Side-chain replacements in a minibinder against a DUF1931 family protein

The target, a DUF1931 family protein from Pseudomonadota, or possibly one domain of it: MRLESTQLSTRMNLALERKSAAAEGVAESSEADKQAFRDSLRVSLSEQGKARSAAAQKNRDIDESSLPDVVKDLLKRIRELKAQIEAKRNELKEVMQDQSLDPEAKRIKIETLQGELASLQGALSSANATLIKTLREQDLSDQQMQEVASLVMK

The starting design, a 71-residue minibinder: SSRILSILTGAIEIHNALERNLTRVAIAADDDDEDADDEDRRLTSKYKRRLAELAILLAAIIEDDDDDDDD

This is the structural model for those sequences.
Amino acid sequence: MRLESTQLSTRMNLALERKSAAAEGVAESSEADKQAFRDSLRVSLSEQGKARSAAAQKNRDIDESSLPDVVKDLLKRIRELKAQIEAKRNELKEVMQDQSLDPEAKRIKIETLQGELASLQGALSSANATLIKTLREQDLSDQQMQEVASLVMK
Amino acid sequence: SSRILSILTGAIEIHNALERNLTRVAIAADDDDEDADDEDRRLTSKYKRRLAELAILLAAIIEDDDDDDDD
Repeated sequence: MRLESTQLSTRMNLALERKSAAAEGVAESSEADKQAFRDSLRVSLSEQGKARSAAAQKNRDIDESSLPDVVKDLLKRIRELKAQIEAKRNELKEVMQDQSLDPEAKRIKIETLQGELASLQGALSSANATLIKTLREQDLSDQQMQEVASLVMK
Repeated sequence: SSRILSILTGAIEIHNALERNLTRVAIAADDDDEDADDEDRRLTSKYKRRLAELAILLAAIIEDDDDDDDD
């Protein structure tokens, strides 16, 4: 009978399709995982390229200065720390204003952000102290001191 | 010169204090102590004004040195 042949063929096709889909799903999932990984790497490299270009423009004034490399590196580190602290302060404000958070989850997030800010503030204080020590050791000219002052105050 | 270095050192220390105080202001936004919040905001304005004053002082000192000591 036509229905019996069709049902048997359909069941075998479904079983083969599930096996083929599982194998193709694993291979396609593995190929899709590779493609998603490549796309993630492509996006990540593009964003890193933009970040490096933006950072190079942001620090171009430091790079073009006549300061010793040790001073340039410290100034760049200090700028990066200040940017990270500012970003964490903004995140803290957003969490404090978030009315949808459970009170205990909000408290934990605030405490976590406060700890991260304390760590970054410690790193900034250490970098500033190192800069002051380095400036005393480097015998910089008055022109170079002016460059440091200008770059620090940005 | 040691005068420029001293002013620069002071400016760096005030920048560090400003960053600490901005963090305290951000934390205090969730605090019930309104008087402490106002103090922190006043300190923030004071530090910013002091930095501007040090920048002007440095510029004046450096301009004076350029006039006297060009080779």

The site is a largely helical surface running from Lys82 to Lys154 of the target, and the binder's first helix supplies most of the contacts. At one end, binder Ile4, Leu5, Leu8, Thr9 and Ile12 cover a mostly nonpolar patch that includes target Leu131, Ile132, Leu135, Met145 and Val152. Further along, binder His15, Asn16, Glu19 and Thr23 make polar contacts, among them a salt bridge from Glu19 to target Arg89. The second helix rests against target Gln146, Ala149 and Met153.

Nothing here is measured in a lab: structures and outcomes both come from prediction. Each mutant is made from, and compared with, the working design, meaning the best one so far. Replacements are always in the binder.

With isoleucine 12 to valine, the modelled interface deteriorates. Ile12 lies among target Asn128, Leu131, Ile132 and Val152, whereas valine, one carbon shorter, reaches only Asn128. Binder Leu8 also loses contact with target Leu135 and Val148. The smaller side chain probably leaves this hydrophobic hollow underfilled.

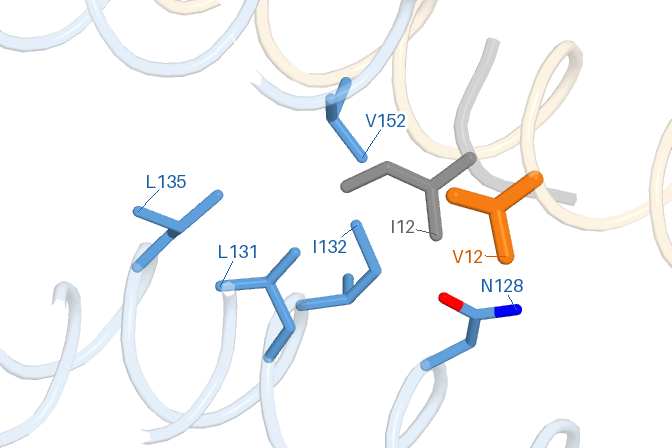
Isoleucine 12 to valine near target Asn128, Leu131, Ile132, Leu135 and Val152, with the old side chain gray, the new one orange and target residues blue. Throughout, dashed lines are the polar contacts of just the one model drawn; some don't hold up in repeat predictions, and the text doesn't count them.

The mutant carrying leucine 5 to isoleucine scores far below the working design. Leu5 sits against target Leu135, Arg136 and Met145, but the mutant cannot be placed reliably, so its contacts are unknown. The two side chains are the same size, which points to shape: isoleucine branches at the beta carbon, next to the backbone, and may fit poorly here.

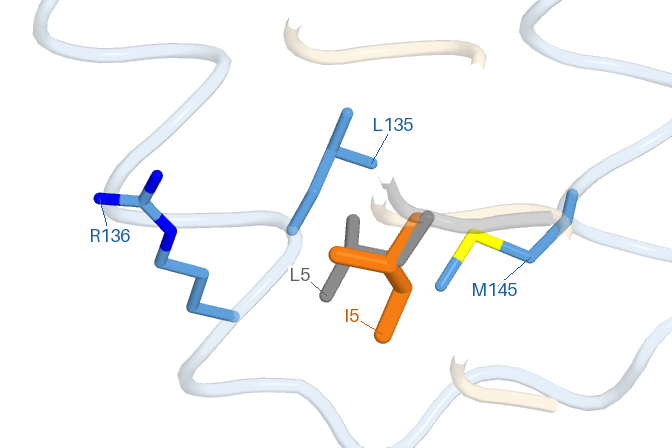
Leucine 5 to isoleucine, laid onto the earlier design's pose, with target Leu135, Arg136 and Met145.

Changing isoleucine 27 to leucine makes the modelled interface deteriorate. Leucine keeps the contact with target Gln114 and adds target Leu92, and binder Asp30 gains a salt bridge to target Lys106. Further back along the helix, however, binder Leu8 and Ile12 lose target Leu135 and Leu131 respectively, and binder Asn16 loses its hydrogen bond to target Ser125. Those losses may outweigh the local gains.

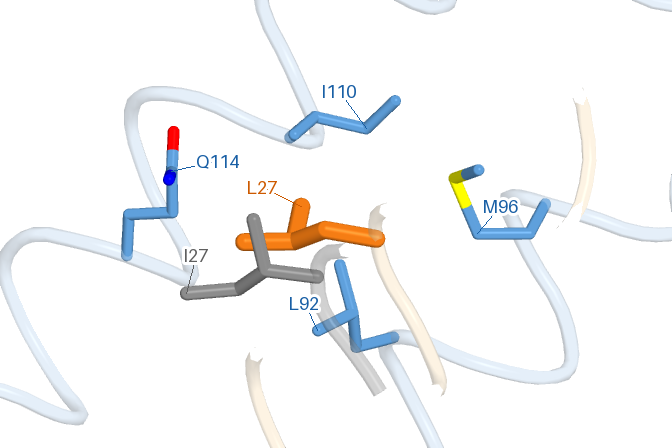
Isoleucine 27 to leucine beside target Leu92, Met96, Ile110 and Gln114.

Isoleucine 12 to threonine scores below the working design. Like valine, threonine retains target Asn128 and gives up Leu131, Ile132 and Val152. It also brings a hydroxyl into mostly nonpolar surroundings, but since valine falls short without one, insufficient reach is the simpler explanation for both.

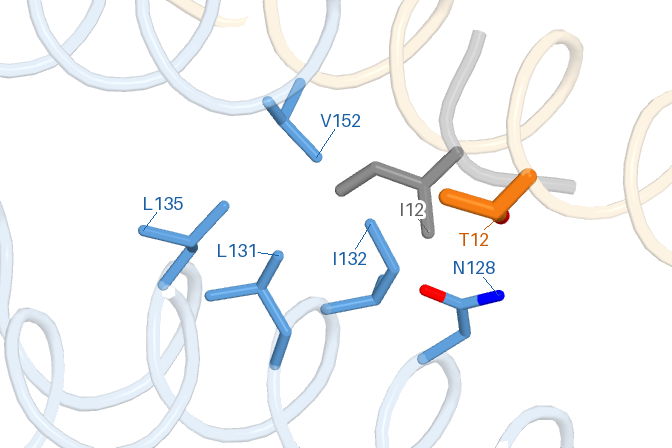
Isoleucine 12 to threonine among target Asn128, Leu131, Ile132, Leu135 and Val152.

For threonine 9 to asparagine, the modelled interface deteriorates sharply. Thr9 leans on target Ile132, and the prediction finds no trustworthy arrangement for the mutant. Threonine has a methyl group to offer a hydrophobic neighbor, and the polar amide of asparagine is plausibly a poor substitute.

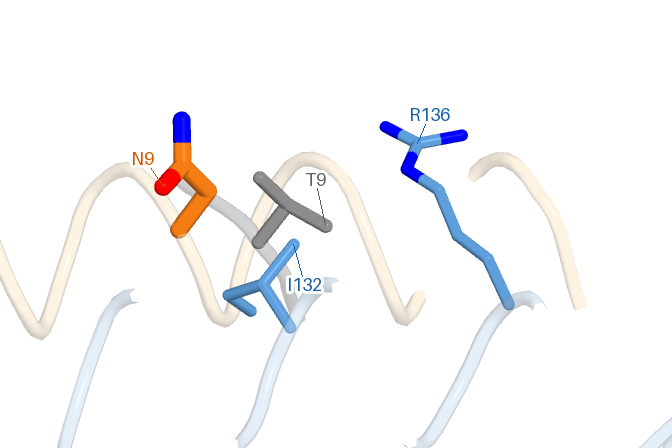
Threonine 9 to asparagine next to target Ile132 and Arg136.

Replacing leucine 51 to asparagine, in the second helix, gives a mutant that scores below the working design. Leu51 only grazes target Met153, while asparagine forms a hydrogen bond to that residue's backbone. The binder repositions, gaining a salt bridge from its Asp40 to target Lys93 and losing the contact between its Glu19 and target Lys82. The new polar bonds seem not to make up for the movement or for the loss of a nonpolar side chain.

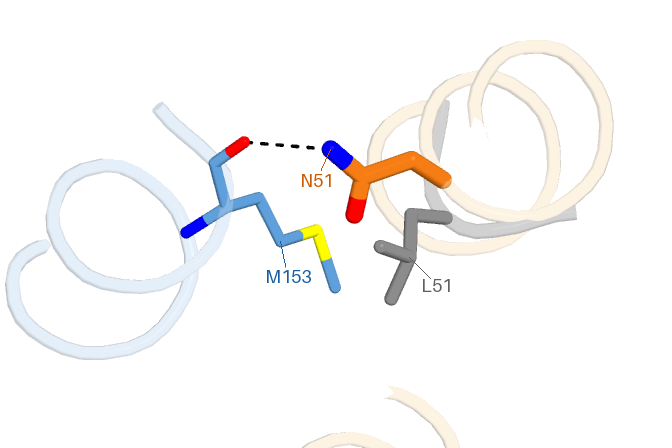
Leucine 51 to asparagine at target Met153, with the old binder laid onto the new pose.

Isoleucine 12 to leucine scores about level with the working design. Leucine misses target Leu131 but holds Asn128, Ile132 and Val152. Binder Leu8 loses the same contacts as in the valine mutant, so those are unlikely to be what sets the two apart. Position 12 appears to need a hydrophobic side chain long enough to reach target Ile132 and Val152, with some freedom in branching.

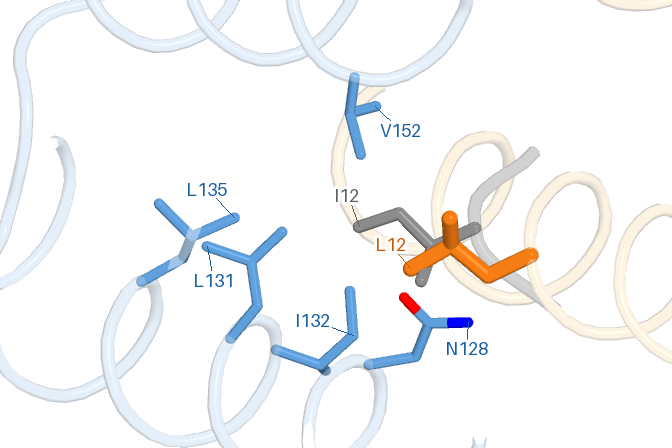
Isoleucine 12 to leucine with target Asn128, Leu131, Ile132, Leu135 and Val152.

With glutamate 19 to arginine, the score falls far below that of the working design. Glu19 forms the salt bridge to target Arg89, lies against target Lys82 and Leu124, and makes a backbone hydrogen bond with target Gln121. The mutant has no dependable docked structure. A likely cause is that a bulky positive side chain both removes the salt bridge and repels the nearby target Arg89 and Lys82.

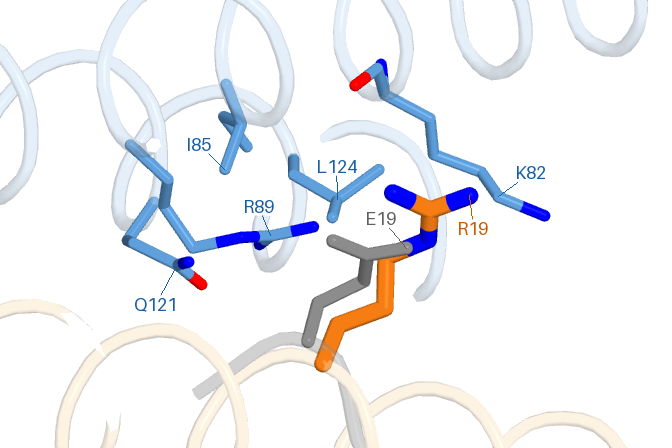
Glutamate 19 to arginine, laid onto the earlier design's pose, with target Lys82, Ile85, Arg89, Gln121 and Leu124.

The modelled interface deteriorates with alanine 26 to serine. Both residues rest against target Arg89 and nothing else changes, so the contacts do not explain the result. Serine's weaker preference for a helix, or a hydroxyl with no bonding partner, could contribute.

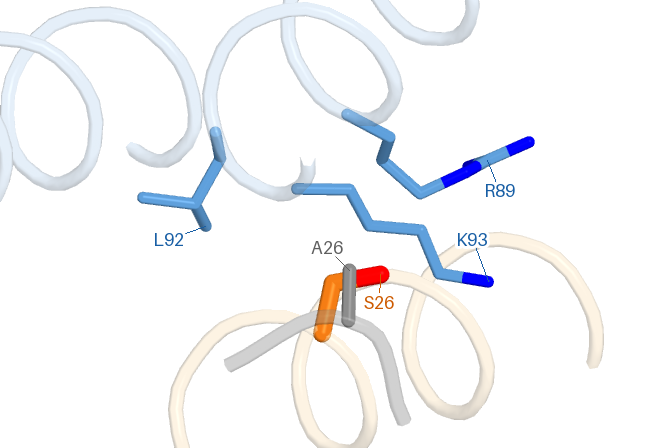
Alanine 26 to serine near target Arg89, Leu92 and Lys93.

Aspartate 37 to glutamate leaves the score essentially unchanged. Neither side chain keeps a consistent contact with the target, although the binder settles in a different position. The replacement preserves the negative charge and adds only a methylene group, which may be why it matters little.

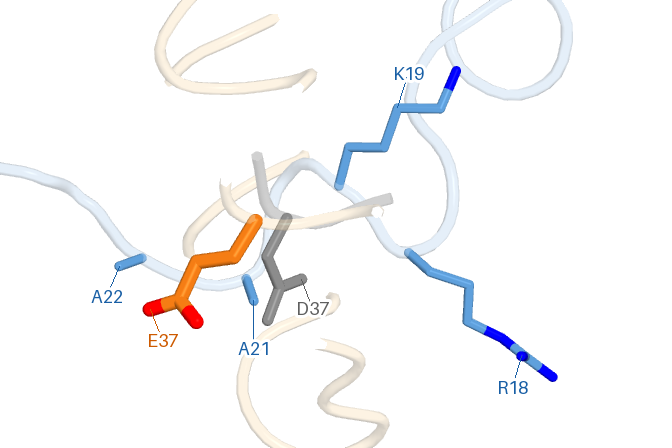
Aspartate 37 to glutamate, with the old binder laid onto the new pose and the target's Arg18, Lys19, Ala21 and Ala22 drawn.

The mutant with aspartate 30 to glycine scores on a par with the working design. This position, in the loop between the binder's helices, just brushes target Met96 with either residue. Binder Ile12 loses its contact with target Val152, at no evident cost in this case. The Asp30 side chain seems to contribute little.

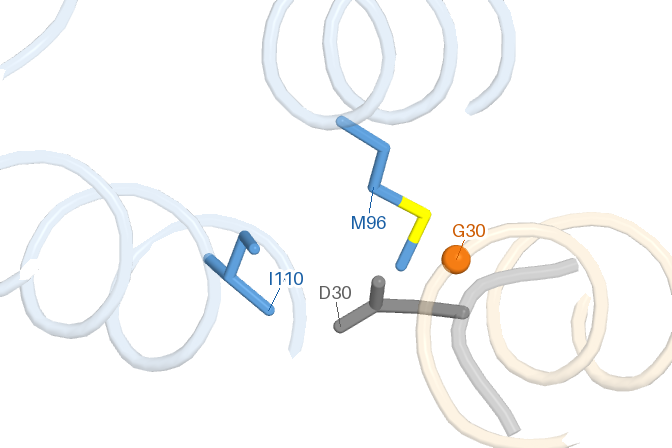
Aspartate 30 to glycine near target Met96 and Ile110.

After arginine 20 to leucine, the modelled interface holds steady. Arg20 has only glancing contact with target Gln121 and Ser125, while leucine settles against Gln121. A hydrophobic group probably has little to gain beside these polar residues at the edge of the site.

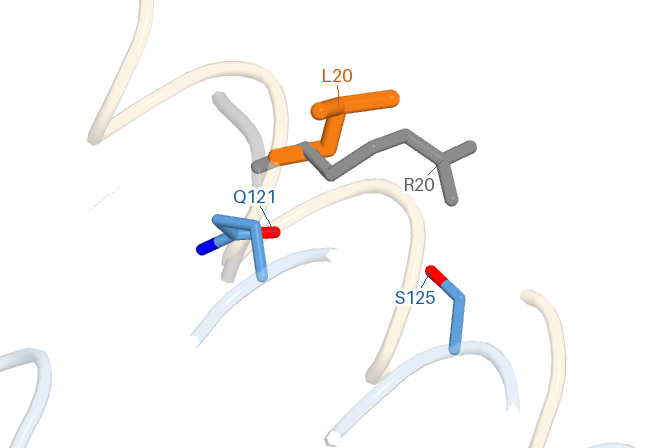
Arginine 20 to leucine beside target Gln121 and Ser125.

Leucine 54 to phenylalanine scores below the working design. The ring makes no more than the marginal contact that leucine has with target Met153, and binder Ile12 loses target Val152. That same loss is tolerated in the Gly30 mutant, so the contacts leave the drop unexplained.

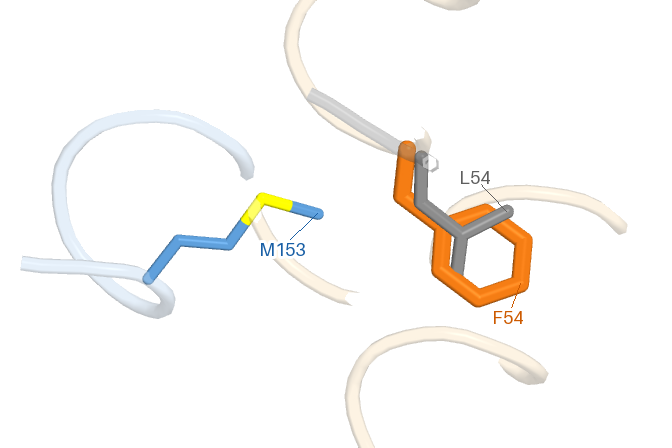
Leucine 54 to phenylalanine next to target Met153.

With aspartate 33 to isoleucine, the modelled interface improves greatly, and this mutant becomes the working design. Asp33, early in the second helix, has no lasting contact with the target, whereas isoleucine nestles against target Lys93, Met96 and Gln97. Binder Asp37 now forms a salt bridge to target Lys93, and binder Leu8 trades target Leu135 for Met145. The gain probably comes from covering the methionine and the nonpolar stems of its neighbors, which anchors the binder at the end opposite Leu5 and Leu8.

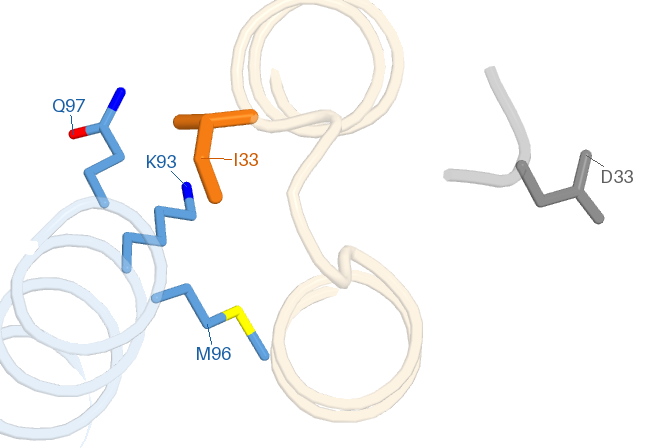
Aspartate 33 to isoleucine at target Lys93, Met96 and Gln97, with the old binder laid onto the new pose.

Leucine 5 to methionine scores about the same as the working design, which now carries Ile33. Methionine keeps target Leu135, Arg136 and Met145 and also reaches Ile132. Both leucine and methionine are unbranched at the beta carbon, which supports the idea that the earlier isoleucine at this position has the wrong shape for it.

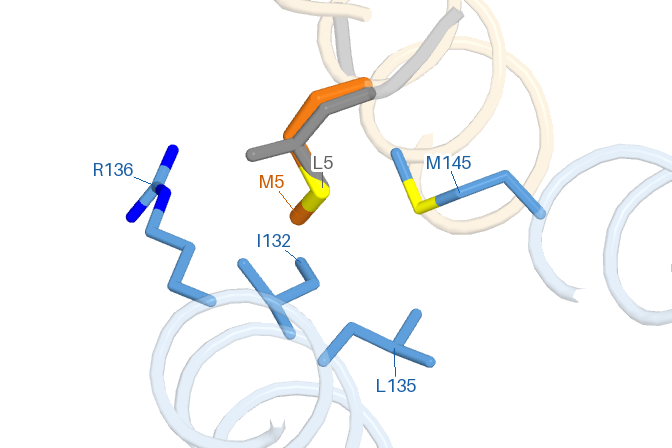
Leucine 5 to methionine with target Ile132, Leu135, Arg136 and Met145.

Aspartate 37 to methionine makes the modelled interface deteriorate severely. The salt bridge to target Lys93 gives way to nonpolar contact with target Leu92, Lys93 and Met96. The binder moves, and despite some new contacts, its Leu5, Leu8 and Thr9 lose target Arg136, Met145 and Ile132 respectively. Glutamate is tolerated here before Ile33 is present, so the lost negative charge is a plausible cause, perhaps along with crowding beside Ile33.

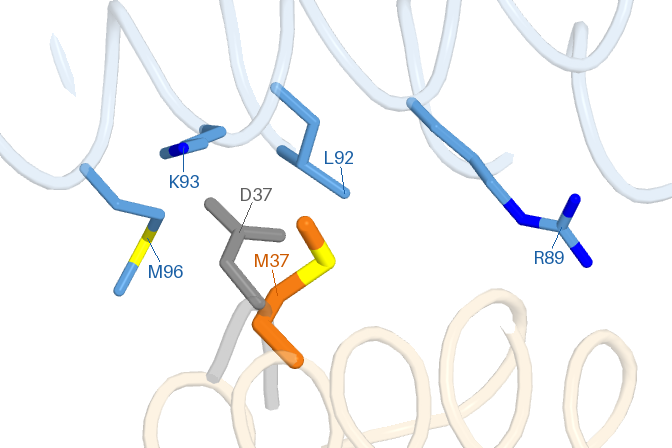
Aspartate 37 to methionine near target Arg89, Leu92, Lys93 and Met96, with the old binder laid onto the new pose.

Leucine 51 to valine produces no clear change in the modelled interface. Valine makes fuller contact with target Met153 than leucine does, while binder His15 loses its hydrogen bond to the backbone of target Val152, and the two effects may cancel. Taken with the asparagine mutant, this suggests that nonpolar character matters more than exact size at position 51.

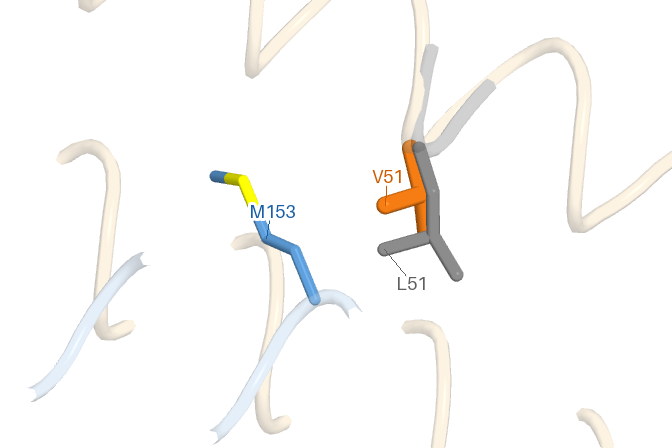
Leucine 51 to valine against target Met153.

The mutant with leucine 22 to glutamine scores far below the working design. Leu22 lies along target Arg89, and glutamine keeps that contact and adds a hydrogen bond to it. But binder Glu19 loses its contact with target Lys82 and its backbone hydrogen bond with target Gln121, and binder His15 loses its bond to target Val152. Gains toward the ends of the helix do not compensate. Leucine may suit the hydrocarbon stem of the arginine, whereas a competing polar group may unsettle the surrounding network.

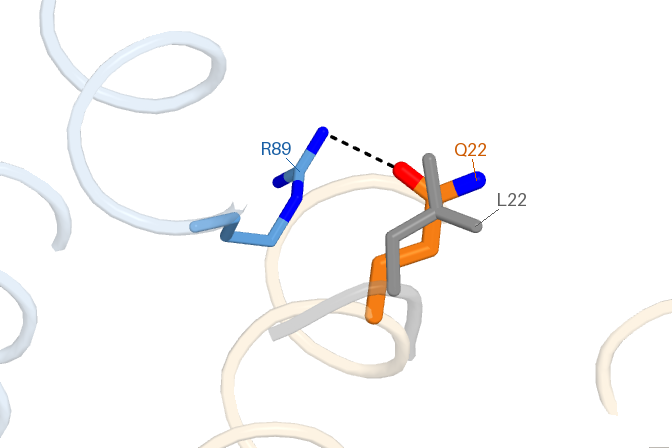
Leucine 22 to glutamine alongside target Arg89.

For histidine 15 to asparagine, the modelled interface improves, and the mutant becomes the working design. His15 lies against target Val152 and forms hydrogen bonds to its backbone and to target Lys82. Asparagine keeps only the backbone bond, but elsewhere binder Leu8 regains target Leu135, binder Leu51 closes on target Met153, and binder Ile62 reaches target Asp142. The smaller side chain may let both helices sit more snugly while preserving that bond.

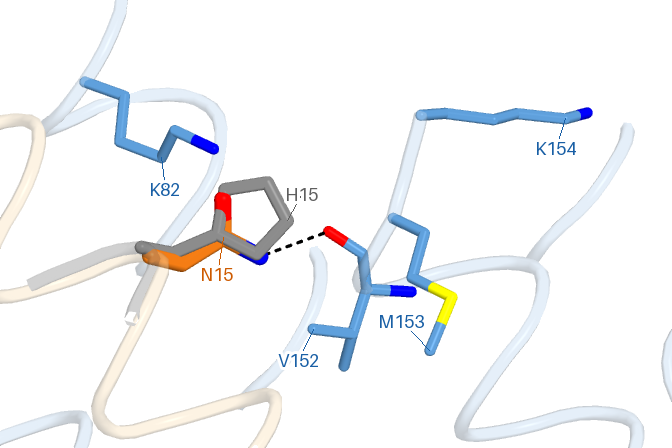
Histidine 15 to asparagine with target Lys82, Val152, Met153 and Lys154.

The best design overall carries aspartate 33 to isoleucine and histidine 15 to asparagine. It scores far above the starting design, and its interface is predicted with confidence.

Its sequence is: SSRILSILTGAIEINNALERNLTRVAIAADDDIEDADDEDRRLTSKYKRRLAELAILLAAIIEDDDDDDDD

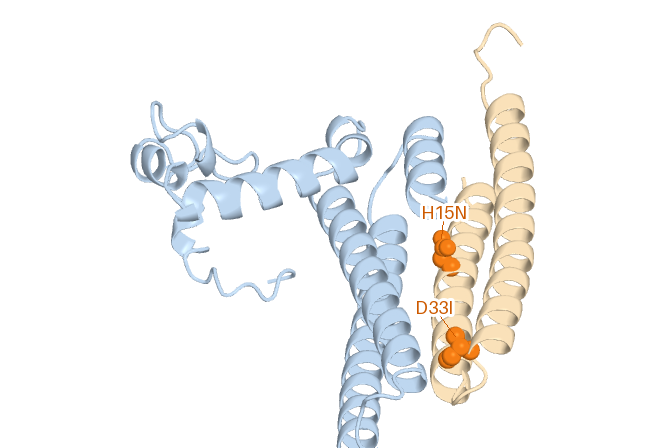
The whole final complex, with the target pale blue, the binder pale orange and the side chains that differ from the start as orange spheres.

The predictions favor a binder with hydrophobic anchors at both ends of this site. On the patch around target Ile132, Leu135, Met145 and Val152, that means leucine or methionine at binder position 5 rather than isoleucine, threonine at 9 rather than asparagine, and isoleucine or leucine at 12 rather than a shorter residue. Binder Ile4 and Leu8 also cover this patch, though neither is varied. At the other end, isoleucine at 33 against target Lys93, Met96 and Gln97 gives the largest predicted gain, and isoleucine is preferred to leucine at 27.

For the target's positive residues, the predictions favor acidic partners with nonpolar neighbors: binder Glu19 for Arg89, with Leu22 and Ala26 alongside, and binder Asp37 for Lys93, next to Ile33. A compact asparagine at binder position 15 suits the backbone of target Val152, and leucine or valine at 51 suits target Met153. Binder positions 20 and 30 tolerate the replacements tried.

The predictions argue against a positive charge at binder position 19, the polar replacements tried at 22, 26 and 51, methionine in place of the acid at 37, and phenylalanine at 54. An added hydrogen bond or hydrophobic contact is not enough in itself, since several mutants gain one and still score lower as contacts elsewhere give way.